The binder covers a largely helical face of pEK499-p136, a HEPN domain-containing protein from Bacteroidota, together with nearby loops and the target's C-terminal tail. It is a 79-residue minibinder that meets this surface through its first, third and fourth helices. All structures and binding effects described here are computed, and none has been measured.

Target sequence: MGIENGRYDIELIKRTKKLIETYDGVFNLTLLMNSVLSLIVLPQQHNSRIRKLAFMNQNLDEIPEINFVINSPHFQFDPRNFNYDLKNLLNRIRNGISHQRIEAISEDNKWKGIVIEDYDRNNNLGLHLELTTSQVRNLAFYIAEKYLEEVGELEANAKPTYDF

Starting binder: HPSFAEAVFRFRGLELVTEAYERGVISKAIFERLKKKSKSANALIFFDFAFELIKKAGELSPEEVEKLYEKFEKILEKQ

Backbone model:
């Protein structure tokens, strides 16, 4: 017996956020990085494949909680013929990840940050984004929180009927 | 048809179970049973159990791990 598909998305976001919050550095780097990135990718996929999410239409200049993204070193984001908004930024981030143009920056086996790039089919750079670990986490948590506010019934999210 | 989120729960749960085994939290026998369960168990319950193993890493005796595993199986039977 499973949860309905929409509720699985909500529960995945909640549990992944909790996993990241609980992380004490004993997880391998890949697990932690993939968990953080899934908080970005799942809401982007929801917006693209299920239904449009209003928070995705925010102009990037008007989101103070994540200003560090557009102020990051060497930041380049070309929306082409699209709006300068969170939706189109996340589309390019997702493309960079799916085309394996993401590199983890590590030092002494600790995750320090990431670099993500996305190119169009003419090989023109459309996104260059460098974030520290804390900045990637803050971006992911912002997106997760806005997602849960828009599609979740936060008050109606009862604890599971089981406890370990 | 498993949903994308359901598949991610199974995969993420399996990653956590594997980490628990690599850290010595669970025996090879329990690890092999959990790998089989990852294919059929309720994905959310499987993930939550895997997460519990990691949260309690270093706090559980082998006997306590066995009891926790038995509880997991009983919960699966109810759901």
């Amino acid at each position: 017996m499973g949860i309905e598909n929409g509720r699985y998305d909500i529960e995945l976001i909640k549990r992944t956020k909790k996993l990241i919050e609980t992380y004490d550095g004993v997880f391998n780097l890949t697990l932690l990085m993939n968990s953080v990135l899934s908080l970005i990718v799942l809401p982007q996929q929801h917006n693209s494949r299920i239904r449009k999410l209003a928070f995705m239409n925010q102009n990037l200049d008007e989101i103070p909680e994540i200003n560090f993204v557009i102020n990051s070193p060497h930041f380049q984001f070309d929306p082409r013929n699209f709006n300068y908004d969170l939706k189109n930024l996340l589309n390019r981030i997702r493309n960079g990840i799916s085309h394996q143009r993401i590199e983890a920056i590590s030092e002494d086996n600790k995750w320090k940050g990431i670099v993500i790039e996305d190119y169009d089919r003419n090989n023109n750079l459309g996104l260059h984004l460098e974030l520290t670990t804390s900045q990637v986490r803050n971006l992911a948590f912002y997106i997760a929180e806005k997602y849960l506010e828009e599609v979740g019934e936060l008050e109606a999210n009862a604890k599971p009927t089981y406890d370990f | 048809h498993p949903s994308f989120a359901e598949a991610v729960f199974r995969f993420r749960g399996l990653e956590l179970v594997t980490e628990a085994y690599e850290r010595g939290v669970i025996s090879k026998a329990i690890f092999e049973r959990l790998k089989k369960k990852s294919k059929s168990a309720n994905a959310l319950i499987f993930f939550d159990f895997a997460f519990e193993l990691i949260k309690k890493a270093g706090e559980l005796s082998p006997e306590e791990v066995e009891k926790l595993y038995e509880k997991f199986e009983k919960i699966l039977e109810k759901q």

Each mutant is made from, and compared with, the parent sequence, meaning the best binder up to that point. Changes are always in the binder.

What happens when glutamate 6, in the first helix, is changed to lysine?

Prediction: The modelled interface improves, and this mutant becomes the parent sequence. Both side chains rest against target Tyr8, while binder Arg12 gains a hydrogen bond to target Thr16. A positive charge may suit the acidic target residues near Tyr8, although no new salt bridge appears.

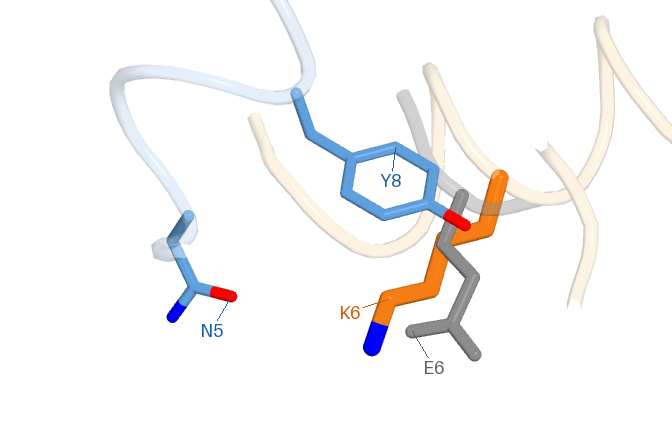
Glutamate 6 to lysine beside target Asn5 and Tyr8, with the old side chain gray, the new one orange and target residues blue. The close-ups each come from a single predicted structure, whose polar contacts are dashed; the description keeps to bonds found in a majority of the models.

What follows from changing phenylalanine 9 to leucine and glutamine 79 to glutamate?

Prediction: Predicted affinity increases, and both changes enter the parent sequence. Phe9 lay across target Tyr8, Glu11, Leu12 and Arg15, whereas Leu9 keeps only Leu12. Terminal residue 79 just grazes the target's tail in either form. Binder Leu44 now reaches target Lys159 and Tyr162, so the smaller leucine may let the binder settle differently, but neither change is tested alone.

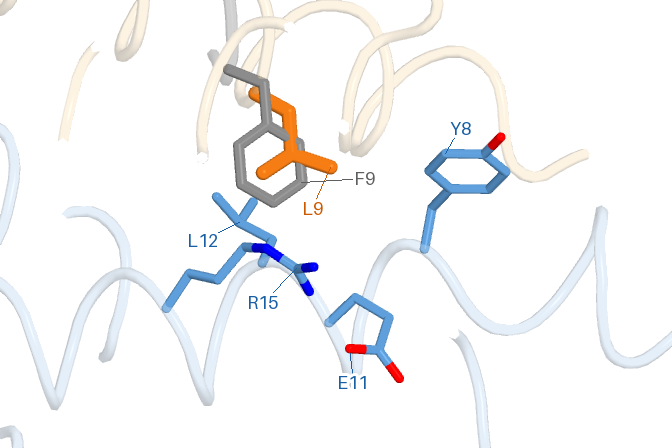
Phenylalanine 9 to leucine, with target Tyr8, Glu11, Leu12 and Arg15.

How does the binder respond to arginine 12 to threonine plus glutamate 15 to leucine?

Prediction: The modelled interface deteriorates, so the parent sequence stays. In the first helix, Arg12 leaned on target Leu19, which the short threonine hardly reaches. Leu15 adds target Thr30 and Asn34 to the glutamate's contact with Leu31, but this wider nonpolar contact does not rescue the pair.

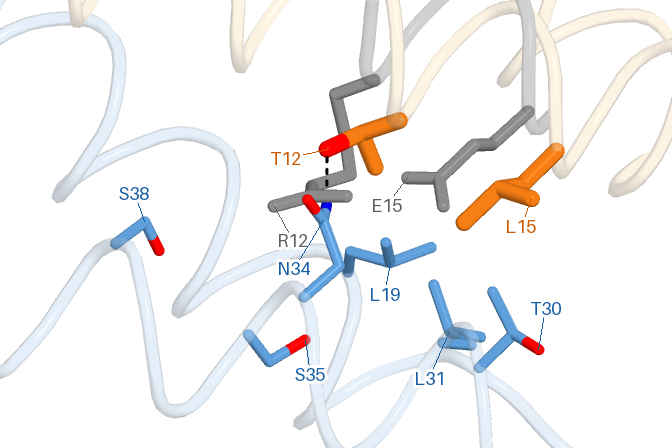
Arginine 12 to threonine and glutamate 15 to leucine, near target Leu19, Thr30, Leu31 and Asn34.

In the third helix, what is the effect of leucine 44 to tyrosine with phenylalanine 49 to tyrosine?

Prediction: Predicted affinity decreases sharply, and the mutant has no reliable docked position. Leu44 was nestled among target Tyr8, Glu11, Arg15, Lys159 and Tyr162, and Phe49 lay against target Phe164. A large ring may crowd the first site, or a hydroxyl may disturb the second.

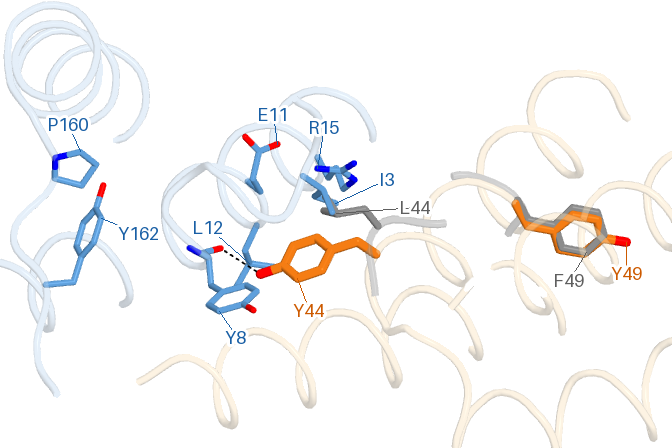
Leucine 44 to tyrosine and phenylalanine 49 to tyrosine, with target Tyr8, Glu11, Arg15 and Tyr162.

What if glutamate 19 is changed to arginine and lysine 71 to phenylalanine?

Prediction: The modelled interface is much poorer. Arg19 finds target Phe27, where the glutamate only brushed Asn28. In the fourth helix, however, Lys71 touched target Phe164 and hydrogen-bonded to the backbone of Asp163, while Phe71 makes no lasting contact. Its ring cannot donate that bond, which may loosen the hold on the tail.

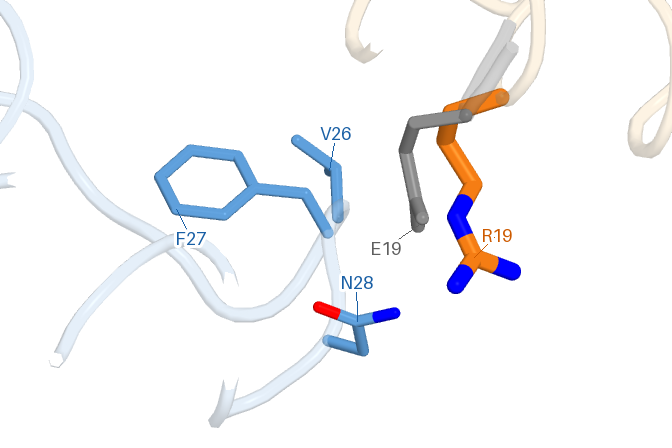
Glutamate 19 to arginine, by target Val26, Phe27 and Asn28.

How do leucine 9 to valine and arginine 23 to tyrosine fare together?

Prediction: There is a decrease in predicted affinity. Val9 keeps target Leu12 and adds Tyr8, and the binder's new tyrosine meets target Phe27, where the arginine made only glancing contacts nearby. Yet binder Arg12 leaves target Leu19, and binder Leu44 leaves target Tyr162. The local gains may come at the expense of the overall fit.

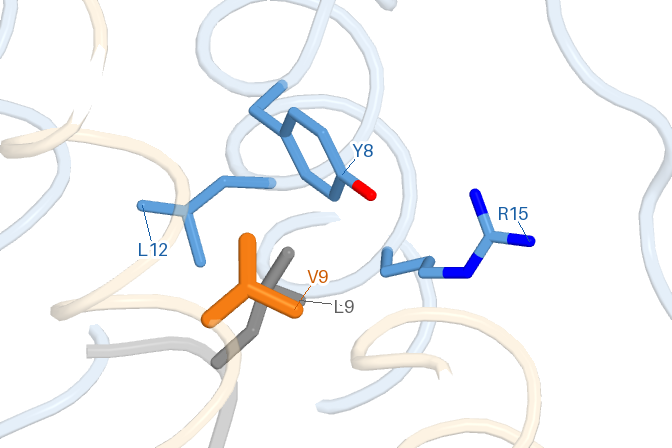
Leucine 9 to valine, with target Tyr8, Leu12 and Arg15.

What comes of alanine 5 to isoleucine with phenylalanine 47 to threonine?

Prediction: The modelled interface deteriorates severely, leaving no dependable binding arrangement. Ala5, in the first helix, sat against target Tyr8 and Asp9, perhaps with little room for a branched side chain. Phe47, in the third, lay along target Arg15, and threonine offers far less surface. Either change could be responsible.

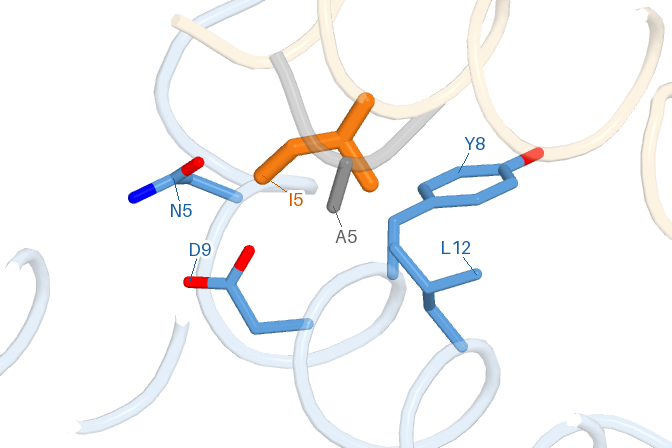
Alanine 5 to isoleucine, among target Asn5, Tyr8, Asp9 and Leu12.

What about alanine 5 to arginine together with leucine 44 to glutamine?

Prediction: A large decrease in predicted affinity follows, and the binder's placement becomes uncertain. Arginine might seem a natural partner for target Asp9, but it needs much more room than alanine. Glutamine puts a polar amide where leucine met the rings of target Tyr8 and Tyr162. Both are plausible costs.

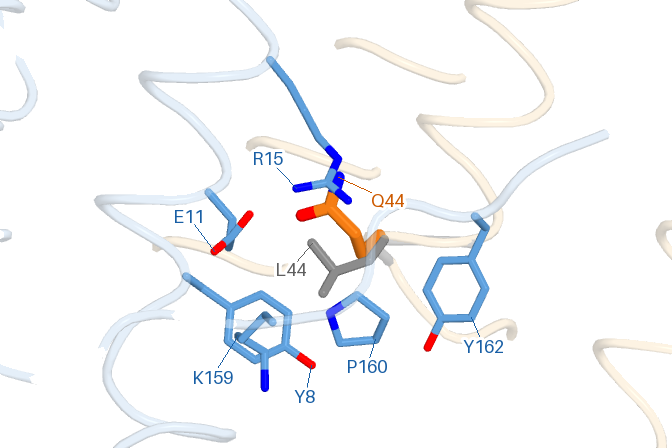
Leucine 44 to glutamine, overlaid on the parent sequence's pose, with target Tyr8, Glu11, Arg15 and Tyr162.

And if alanine 5 to arginine is paired with phenylalanine 47 to glutamine?

Prediction: The modelled interface again deteriorates greatly, with no trustworthy docking. Glutamine lacks the flat ring that Phe47 laid against target Arg15. Each enlargement of Ala5 has gone badly, suggesting a tight space by target Tyr8, but each has come with a second change.

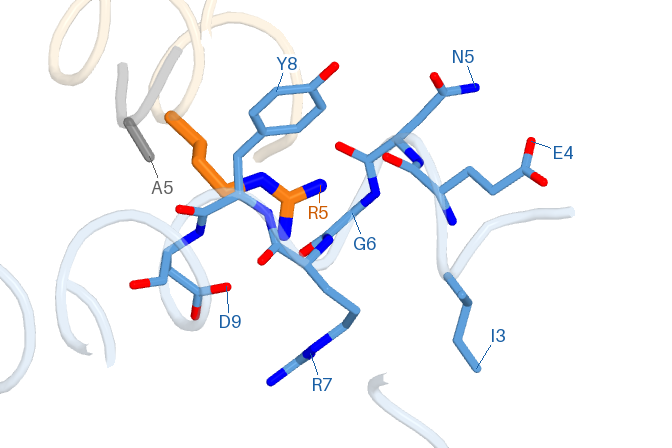
Alanine 5 to arginine, overlaid on the parent sequence's pose, near target Asn5, Tyr8 and Asp9.

What results from arginine 12 to glutamine alongside glutamate 15 to leucine?

Prediction: Predicted affinity is essentially unchanged, and the parent sequence is retained. Gln12 trades the contact with target Leu19 for one with Leu31 and hydrogen bonds to Thr16 and Ser35. Leu15 touches target Thr30 and Leu31. The earlier mutant with Thr12 and the same leucine fared worse, probably because threonine is too short to form these bonds.

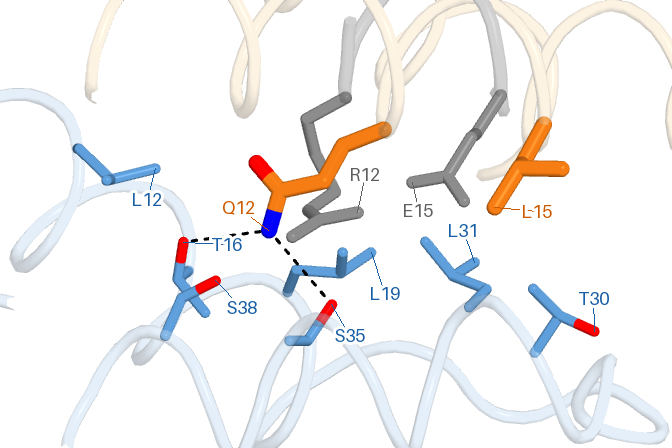
Arginine 12 to glutamine and glutamate 15 to leucine, with target Thr16, Thr30, Leu31 and Ser35.

What does leucine 44 to histidine do by itself?

Prediction: This one change greatly decreases predicted affinity, and no convincing complex emerges. A rigid, polar ring seems a poor match for the site between target Tyr8, Arg15 and Tyr162. This sensitivity could also account for the mutants carrying tyrosine or glutamine here.

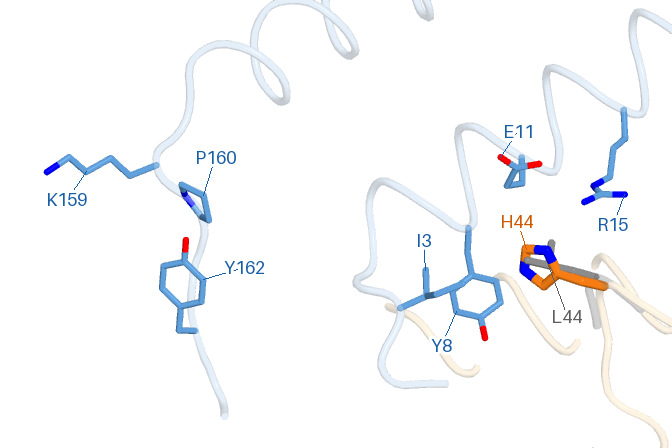
Leucine 44 to histidine, surrounded by target Tyr8, Glu11, Arg15 and Tyr162.

What does leucine 9 to valine do by itself?

Prediction: The modelled interface deteriorates markedly. Valine still touches target Leu12, but binder Arg12 loses target Leu19 and binder Lys71 loses its hydrogen bond to the backbone of target Asp163. Valine is shorter and less suited to a helix, so it may shift the binder. The milder loss in the earlier pair suggests that the binder's Tyr23 partly compensated.

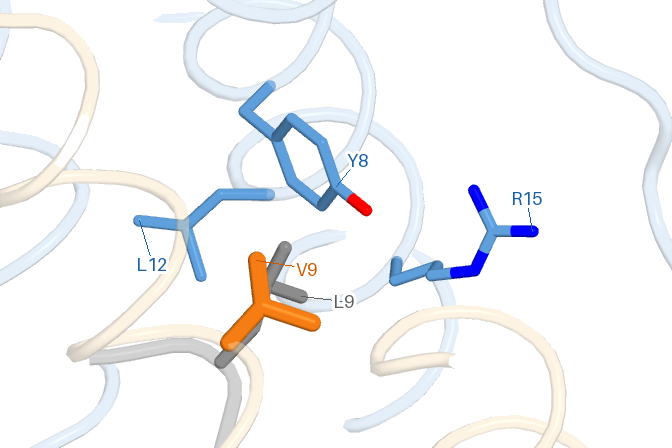
Leucine 9 to valine as a single change, beside target Tyr8, Leu12 and Arg15.

Along the first helix, what follows from leucine 16 to asparagine and glutamate 19 to serine?

Prediction: Predicted affinity decreases steeply. Leu16 made a hydrophobic contact with target Leu19, whereas Asn16 merely skims Leu19 and Leu31. Ser19 gives up the glutamate's faint contact with target Asn28. Placing a polar group against the target's leucines is the likelier cost.

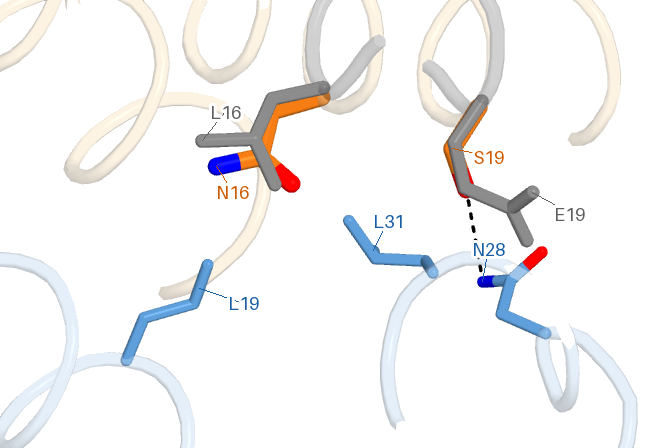
Leucine 16 to asparagine and glutamate 19 to serine, near target Leu19, Asn28 and Leu31.

How does arginine 12 to glutamine fare alone?

Prediction: The modelled interface improves, giving a new parent sequence. Gln12 again hydrogen-bonds to target Thr16 and Ser35 and touches Leu31, its amide apparently well matched to the two hydroxyls. Binder Phe47 picks up target Leu19, and binder Glu15 gains a hydrogen bond to target Asn28. Leucine cannot make that bond, which may explain why Leu15 cancelled the benefit earlier.

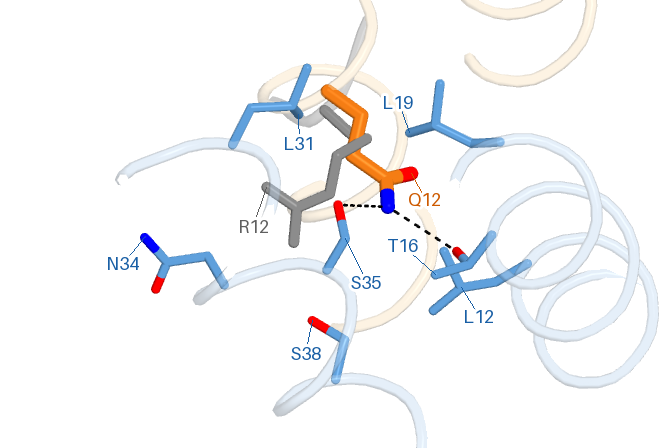
Arginine 12 to glutamine, with target Thr16, Leu19, Leu31 and Ser35.

In the third helix, what happens with leucine 44 to valine and glutamate 52 to glutamine?

Prediction: Predicted affinity increases, and both changes are carried into the parent sequence. Val44 releases target Lys159 but keeps Tyr8, Glu11, Arg15 and Tyr162, and it remains compact and nonpolar. Gln52 still touches target Phe164 and adds a hydrogen bond to its backbone, perhaps also easing repulsion from the acidic chain end. Binder Phe4 and Val8 now meet target Ser38. The credit cannot be divided between the changes.

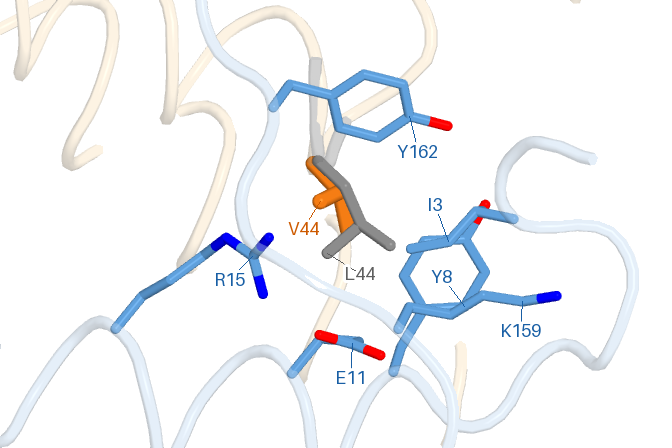
Leucine 44 to valine, among target Tyr8, Glu11, Arg15, Lys159 and Tyr162.

What is the effect of phenylalanine 49 to arginine with glutamate 79 to lysine?

Prediction: The modelled interface suffers badly. Phe49 lay against target Phe164, while Arg49 scarcely reaches Asp163, and Lys79 drops a light contact with target Tyr162. Binder Asp48 also loses its packing against target Arg15 and Thr161 and its hydrogen bond to the Tyr162 backbone. The aromatic pairing probably helps hold the tail in place.

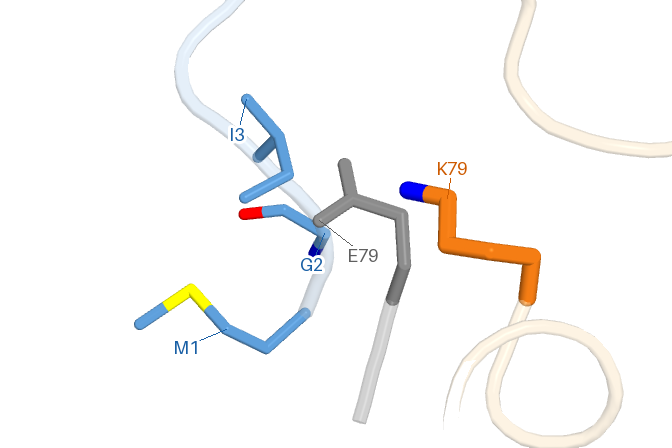
Glutamate 79 to lysine, with the parent sequence overlaid on the mutant's pose, near target Met1, Gly2 and Ile3.

What if phenylalanine 11 is changed to leucine and glutamate 15 to glutamine?

Prediction: Predicted affinity decreases substantially. From the first helix, Phe11 spanned target Thr30, Leu31 and Asn34, none of which the smaller leucine holds steadily. Gln15 keeps target Leu31 but loses the hydrogen bond to Asn28. Both changes are chemically modest, yet each removes a contact that may matter.

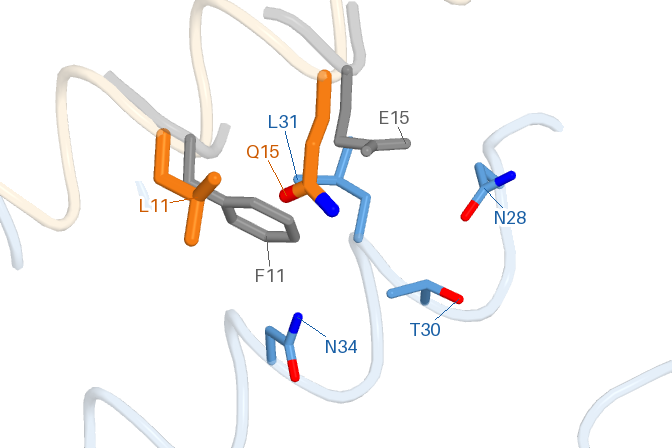
Phenylalanine 11 to leucine and glutamate 15 to glutamine, with target Asn28, Thr30, Leu31 and Asn34.

How does the binder fare with valine 8 to leucine and glutamate 79 to tryptophan?

Prediction: The modelled interface deteriorates sharply. Trp79 reaches target Pro160 instead of grazing Tyr162. Leu8 keeps target Leu12 but loses Ser38, while binder Phe4 leaves target Ser38 and Val41, and binder Phe11 leaves target Thr30. The longer leucine may prop the first helix away from the target, though the tryptophan could also contribute.

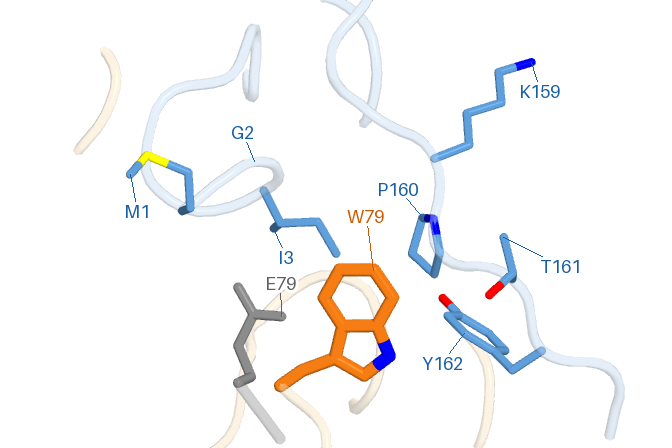
Glutamate 79 to tryptophan, near target Lys159, Pro160, Thr161 and Tyr162.

The best design overall carries Lys6, Leu9, Gln12, Val44, Gln52 and Glu79. Its modelled interface is far better than that of the starting binder and is predicted with confidence.

Final binder: HPSFAKAVLRFQGLELVTEAYERGVISKAIFERLKKKSKSANAVIFFDFAFQLIKKAGELSPEEVEKLYEKFEKILEKE

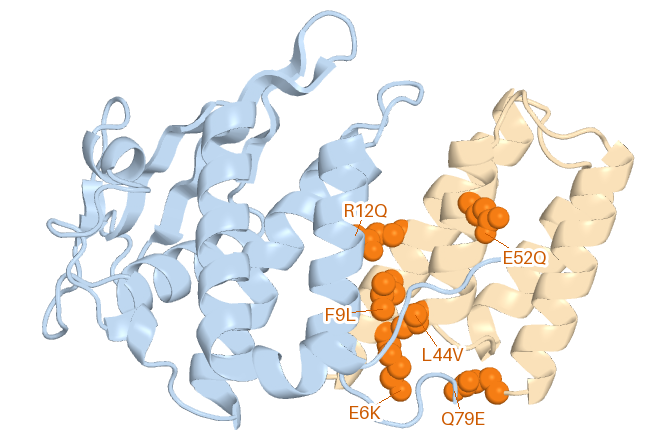
The final complex, with the target pale blue, the binder pale orange and side chains that differ from the start shown as orange spheres.

For the binder's first helix, the predictions favor small nonpolar residues at positions 5 and 8, lysine over glutamate at 6, and leucine at 9, facing target Tyr8 and Leu12. Phenylalanines at 4 and 11 and leucine at 16 cover the surface around target Leu42, Leu31 and Leu19. Glutamine at 12 and glutamate at 15 supply hydrogen bonds to target Thr16, Ser35 and Asn28.

In the third helix, they favor a compact aliphatic residue at 44, with Phe47 and the salt-bridging Asp48 against target Arg15. Binder Phe49, Gln52 and Lys71, supported by Ile45, Leu68, Phe72 and Ile75, hold the target's tail at Tyr162 and Phe164.

The clearest things to avoid are histidine at 44, valine at 9, and leucine at 15 alongside Gln12. On the less direct evidence of paired changes, the predictions also disfavor extra bulk at 5 or 8, other polar residues at 44, a polar residue at 16, and removal of the rings at 11, 47 and 49.